Minibinder replacements against a rhodanese domain-containing protein

The target is a rhodanese domain-containing protein from Boreoeutheria, possibly a single domain of it.

Target sequence: MAGEPTVSLPELRSLLASGRARLFDVRSREEAAAGTIPGALNIPVSELESALQMEPAAFKALYSAEKPKLEENLIFFCQIGKRGLQATQLAQRLGYKGYGLLAGRW

Starting binder sequence: MEEFKSPEELEEEFRRLLREAKESEEALRRLMEWYNRNNFRNIFYAESEELGERYLRLFNEILEEMIEAFKDSPYYEILKKYFGL

A model of the two together, with the target as the first chain:
């Protein structure tokens, strides 16, 4: 809600174009396999805490991508926002700059 | 490589798939997979920010409509599980 950091779609496009952001799909593997945002790394929210705490080499072996650095902007998304909020809060507790991708209100 | 469909074309597809989805679990799964296949791709690759926001609003509306259409259905638990509700 208010107080939780989010980025808009234009902000996301800008951050990705500049190389300042990492995008994470925190939905289930089944959801991501059906389609996701190009460039997103799928890490289901249930695995995220362990993923961000493991050694960089282990992360790279498991997810085929570099573990995010503390100075990078981590942007999390899901379908409705609940899991994205969980991921944002979790990443912030671990010292990351975490944001949710929640561009609009309905 | 798939071509973009206009918001109008996607809405027409949604209406057809929604009608079918009320008939069986298999049809509901086709609708849910269609949603995931088209949602973020159209939003992210839209040629303009205005078009991207149109897709975003459309797919948010579609999801809300699916939830409402199935909330009293025996298939609702399938939809909830798939979207993490």
């Amino acid at each position: 809600m208010a107080g939780e950091p989010t980025v808009s779609l234009p902000e996301l496009r800008s951050l990705l174009a500049s190389g300042r952001a990492r995008l994470f799909d925190v939905r289930s593997r089944e959801e991501a396999a059906a389609g996701t945002i190009p460039g997103a790394l799928n890490i289901p929210v249930s695995e995220l805490e362990s993923a961000l705490q493991m050694e960089p080499a282990a992360f790279k072996a498991l997810y085929s991508a570099e573990k995010p650095k503390l100075e990078e902007n981590l942007i999390f998304f899901c379908q409705i926002g609940k899991r994205g909020l969980q991921a944002t809060q979790l990443a912030q507790r671990l010292g990351y700059k975490g944001y949710g991708l929640l561009a609009g209100r309905w | 490589m798939e071509e973009f469909k206009s918001p109008e074309e996607l809405e027409e597809e949604f209406r057809r798939l929604l009608r079918e989805a009320k008939e069986s679990e298999e049809a509901l799964r086709r609708l849910m997979e269609w949603y995931n296949r088209n949602n973020f791709r159209n939003i992210f690759y839209a040629e303009s920010e205005e078009l991207g926001e149109r897709y975003l609003r459309l797919f948010n509306e579609i999801l809300e409509e699916m939830i409402e259409a199935f909330k009293d259905s025996p298939y609702y638990e399938i939809l909830k599980k798939y979207f993490g509700l």

All structures here are modelled, and every effect on binding is predicted from them rather than measured.

The first mutant replaces binder residues Leu63 with Met and Glu64 with Asp, both in helix 3, where they rest against target Ile80 and Trp106 respectively. The predicted outcome is no real change in binding. Met63 only grazes target Gln79 and Arg105, while Asp64 forms a salt bridge with that arginine, perhaps offsetting the lost packing. The starting design is kept.

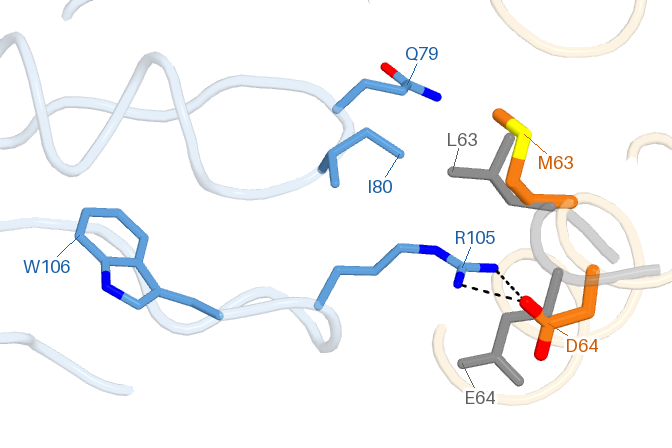
Leu63 to Met and Glu64 to Asp near target Gln79, Ile80, Arg105 and Trp106, with old side chains gray, new ones orange and target residues blue. In every panel, a dashed line is a polar contact in that particular model; the discussion ignores those that don't recur across predictions.

Ala21 to Gly alters a helix 1 residue with no lasting target contact. The expectation is that it strengthens binding. Gly21 makes none either, though binder Phe40 gains target Thr36 and binder Phe44 loses target Leu16. These shifts do not clearly explain the gain. This becomes the best design so far.

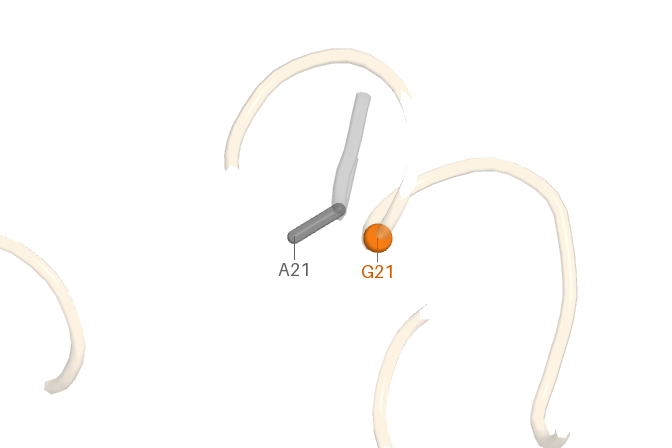
Ala21 to Gly, with no target residue close enough to draw.

Phe40 to His and Tyr45 to Met come together in helix 2. Phe40 lies against target Arg27, Thr36, Ile37, Phe77 and Trp106, and Tyr45 against target Pro38. In this mutant, the binder's predicted hold is far weaker, and no reliable placement emerges. Histidine may be too small and polar for that site, but either replacement could be responsible. Both are dropped.

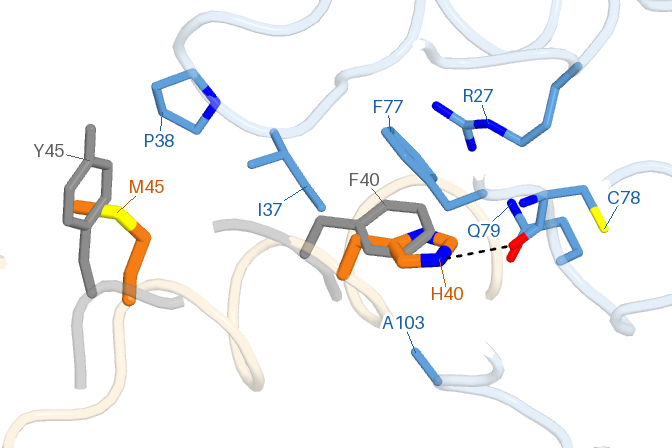
Phe40 to His and Tyr45 to Met near target Arg27, Ile37, Pro38 and Phe77.

Phe83 to Leu affects helix 4, where the ring meets target Gln79 and the backbone hydrogen-bonds to target Arg83. Edited this way, the binder is expected to bind less strongly. Its position becomes uncertain, suggesting that leucine cannot stand in for the flat ring. Phe83 stays.

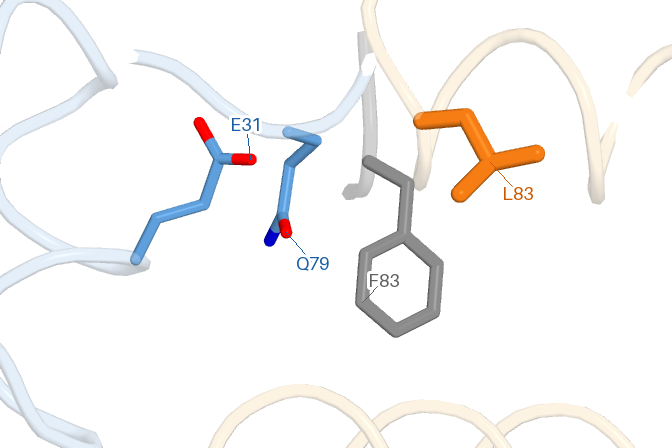
Phe83 to Leu beside target Glu31 and Gln79.

Glu33 to Gly removes a helix 2 side chain that touches target Ala34. The predicted result is a loss of binding. Gly33 has no steady contact, although binder Tyr35 now reaches target Gln79. Glycine probably gives up packing and loosens a helix at the interface, and it is not kept.

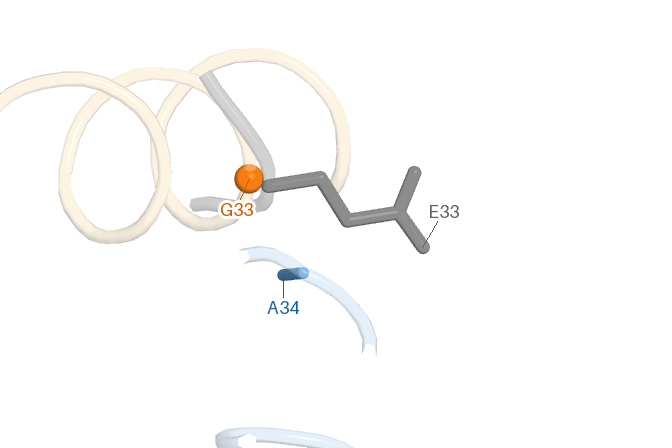
Glu33 to Gly beside target Ala34.

Phe44 to Trp enlarges a helix 2 residue that touches target Ile37 and hydrogen-bonds through its backbone to target Arg13. The forecast is stronger binding. Trp44 keeps both contacts and spreads over target Leu9, Leu12, Leu16, Pro38 and Arg13. The larger ring likely fills this mostly hydrophobic patch better, and it is carried forward.

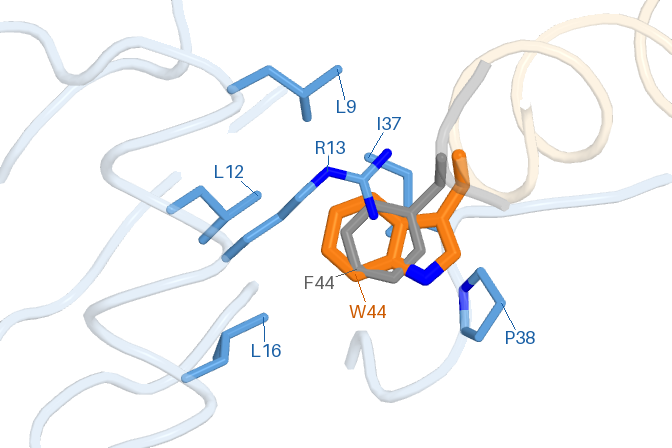
Phe44 to Trp among target Leu9, Leu12, Arg13, Leu16, Ile37 and Pro38.

The next mutant pairs Trp44 to Met, on that same patch, with Phe83 to His, against target Gln79 and Arg83. Its modelled grip is far weaker, with no dependable binding arrangement. Methionine offers less surface and histidine is more polar, but their effects cannot be separated. Neither is retained.

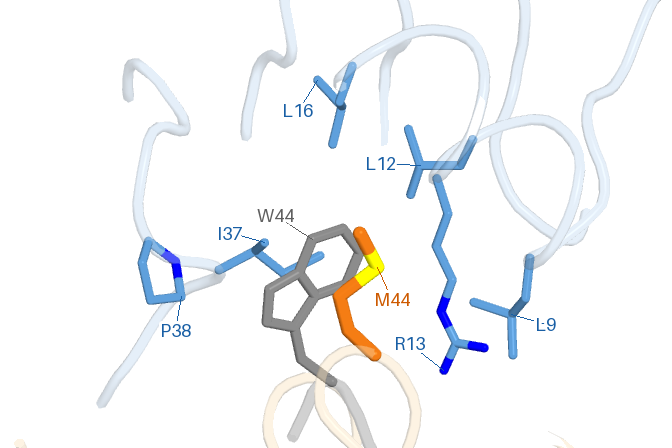
Trp44 to Met among target Leu9, Leu12, Arg13, Leu16, Ile37 and Pro38.

Phe83 to Tyr adds a hydroxyl to the ring lying on target Gln79. With this replacement, the binder is predicted to bind less strongly. Tyr83 preserves the old contacts, but binder Arg29 loses its salt bridge to target Glu30, and binder Asn36 its hydrogen bond to target Arg27. The hydroxyl may be hard to accommodate, so Phe83 remains.

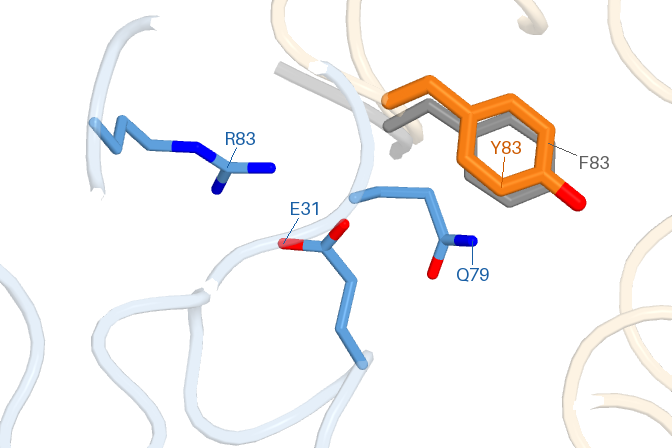
Phe83 to Tyr near target Glu31, Gln79 and Arg83.

Phe83 to Leu is now made with Trp44 present, again at the contact with target Gln79 and Arg83. The computed outcome is a large loss of binding. The binder again finds no convincing placement, so better packing at position 44 apparently cannot make up for this ring. The mutant is discarded.

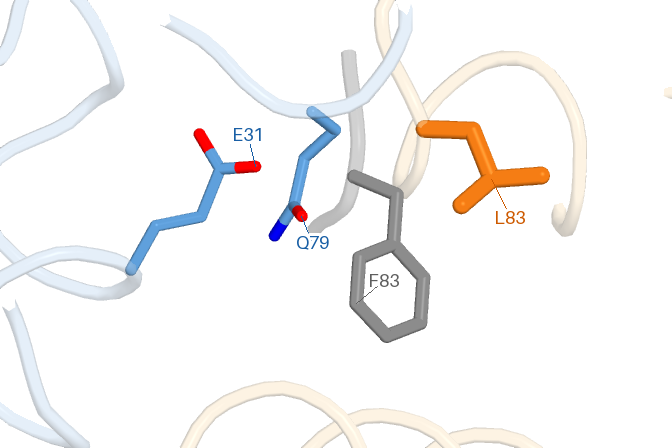
Phe83 to Leu near target Glu31 and Gln79.

Asn39 to Lys lengthens a helix 2 side chain that only brushes target Gln79. The prediction is that it greatly strengthens binding. Lys39 hydrogen-bonds to both the side chain and the backbone of that glutamine, while binder Leu85 loses its packing on target Ile80. Lysine's reach probably lets it donate bonds that asparagine cannot. This is now the best design so far.

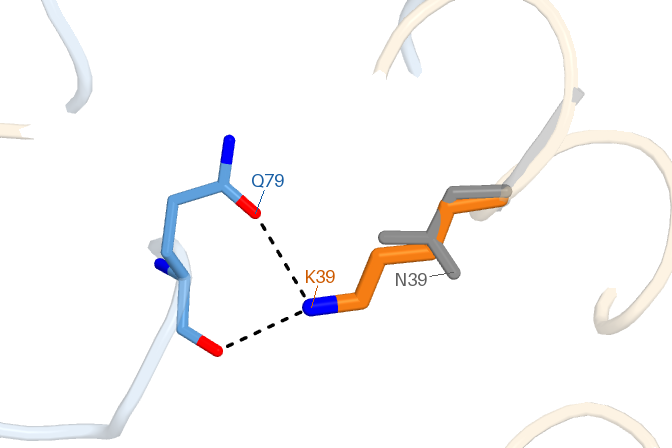
Asn39 to Lys beside target Gln79.

Ile43 to Val shortens a helix 2 residue in light contact with target Leu9 and Arg13. In this mutant, the predicted hold is about the same. Val43 and binder Lys39 meet target Trp106, and binder Phe40 gains target Gly35, but Lys39 loses its bond to the target Gln79 backbone. The changes may cancel out, and Ile43 stays.

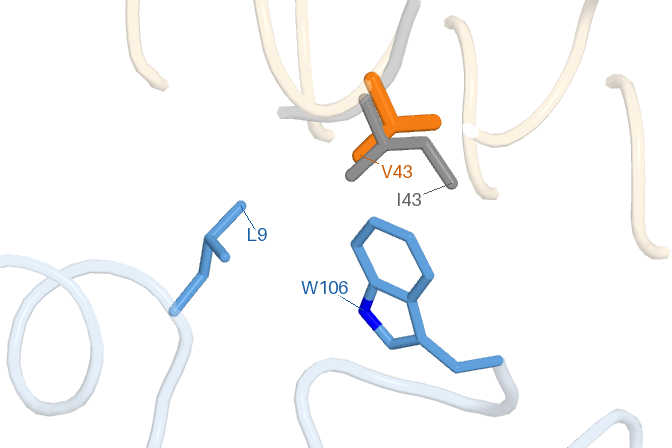
Ile43 to Val near target Leu9 and Trp106.

Leu85 to Gln changes the binder's last residue, which skims target Ile80. So edited, the binder is expected to bind less strongly. Gln85 touches target Lys82 and Arg83, and its backbone hydrogen-bonds to target Ile80 and Arg83. However, binder Lys39 loses its bonds to target Gln79, and binder Phe83 its bond to target Arg83. The new contacts seem not to repay those losses, and Leu85 is kept.

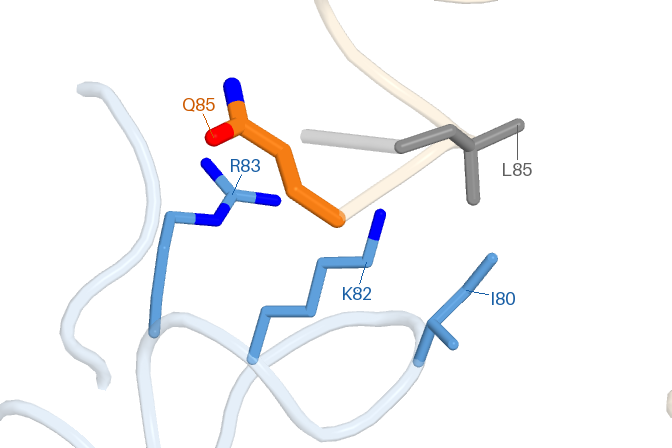
Leu85 to Gln near target Ile80, Lys82 and Arg83, with the old binder laid onto the new pose.

Phe83 to Tyr is next made alongside Lys39, with the original ring still on target Gln79 and its backbone bonded to target Arg83. The predicted effect is a large loss of binding. Tyr83 keeps both contacts, so they do not explain the drop, though a poorly tolerated hydroxyl would fit both tyrosine mutants. The replacement is dropped.

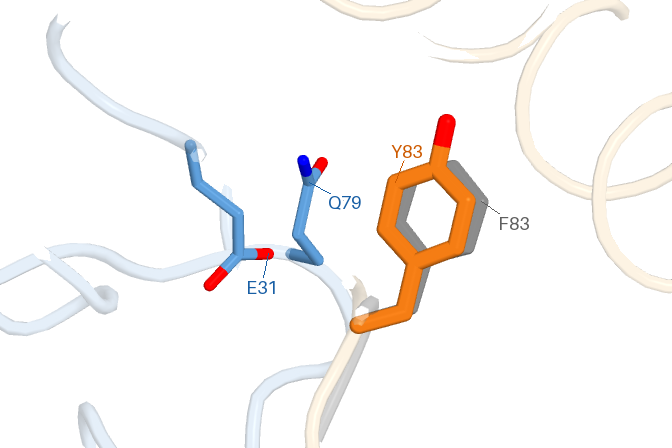
Phe83 to Tyr beside target Glu31 and Gln79.

Phe40 to Leu removes the ring set against target Arg27, Thr36, Ile37 and Phe77. The expectation is that it greatly weakens binding. No trustworthy complex emerges, which suggests that this site needs a large aromatic side chain and that hydrophobicity alone is not enough. Leucine is not kept.

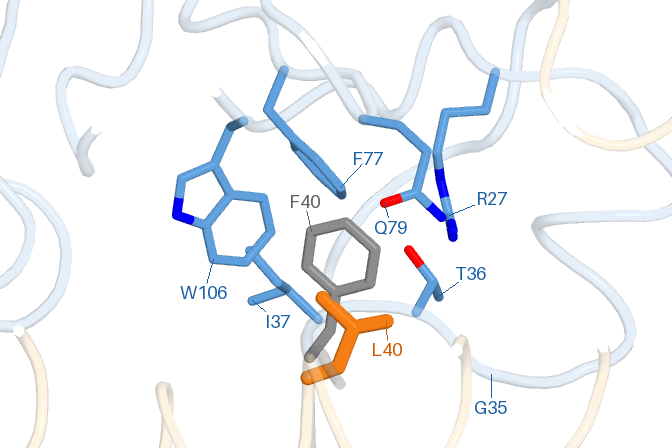
Phe40 to Leu among target Arg27, Thr36, Ile37, Phe77, Gln79 and Trp106.

Phe40 to Tyr, at that same site, is combined with Gly52 to Ala, at a helix 3 position with no steady target contact. In this mutant, the modelled hold is stronger. Tyr40 keeps the old packing, adds target Trp106 and hydrogen-bonds to target Gln79, although binder Lys39 loses its bond to that residue's backbone. Ala52 grazes target Leu9 and Arg13, binder Ile43 gains a backbone bond to target Arg13, and binder Leu85 regains target Ile80. The new hydroxyl bond and a steadier helix from alanine are both plausible causes, and neither is isolated. Both replacements are carried forward.

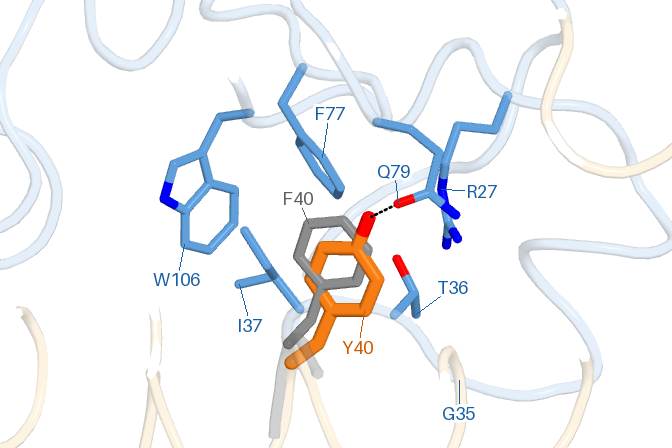
Phe40 to Tyr among target Arg27, Thr36, Ile37, Phe77, Gln79 and Trp106.

Trp44 to Phe restores the smaller ring where tryptophan covers target Leu9, Leu12, Arg13, Leu16, Ile37 and Pro38. With this reversal, the binder is predicted to bind less strongly. Phe44 keeps the backbone bond to target Arg13 but no longer packs against it or target Leu9, again suggesting that the patch rewards a larger ring. Trp44 stays.

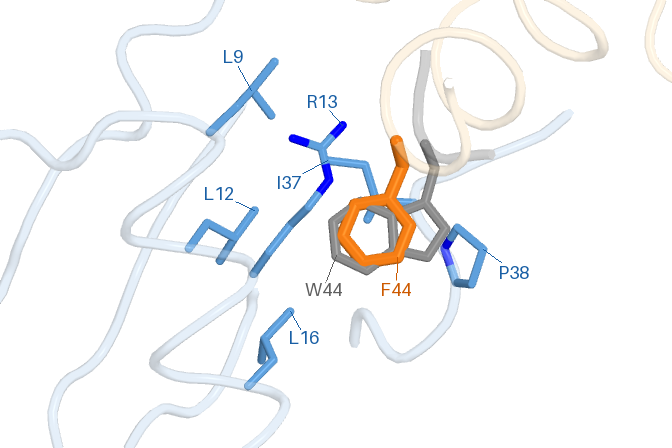
Trp44 to Phe among target Leu9, Leu12, Arg13, Leu16, Ile37 and Pro38.

The best design overall carries Ala21 to Gly, Asn39 to Lys, Phe40 to Tyr, Phe44 to Trp and Gly52 to Ala. It is predicted to bind far better than the start, with a confidently modelled interface.

Final binder sequence: MEEFKSPEELEEEFRRLLREGKESEEALRRLMEWYNRNKYRNIWYAESEELAERYLRLFNEILEEMIEAFKDSPYYEILKKYFGL

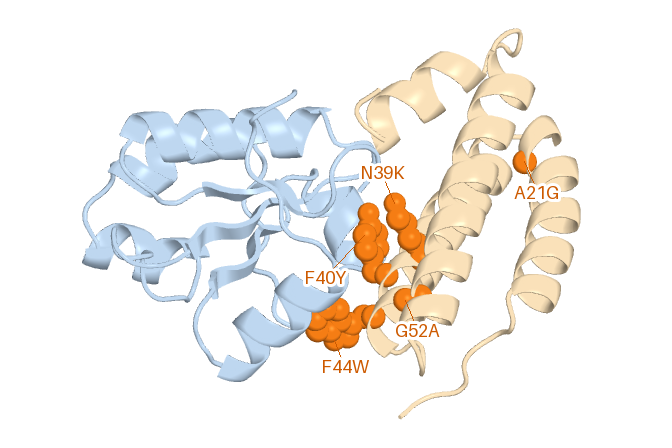
The final complex, with the target pale blue, the binder pale orange and side chains that differ from the start as orange spheres.

The predictions favor a binder anchored by aromatic side chains: tryptophan at position 44 on the target patch around Leu9, Leu16 and Ile37, tyrosine or phenylalanine at 40 against target Arg27 and Phe77, and specifically phenylalanine at 83 against target Gln79. They also favor hydrogen bonds to target Gln79, with lysine at binder position 39 the clearest single gain, joined by Asn36 and Tyr40. Binder Arg29, Glu49 and Glu64 add salt bridges to target Glu30, Arg13 and Arg105 respectively, though their individual worth is not established.

Valine at 43 appears tolerated, as does methionine at 63 paired with aspartate at 64. The predictions argue against leucine at 40, a smaller ring at 44, leucine or tyrosine at 83, glycine at 33, and glutamine at 85, whose added contacts come at the expense of hydrogen bonds to target Gln79.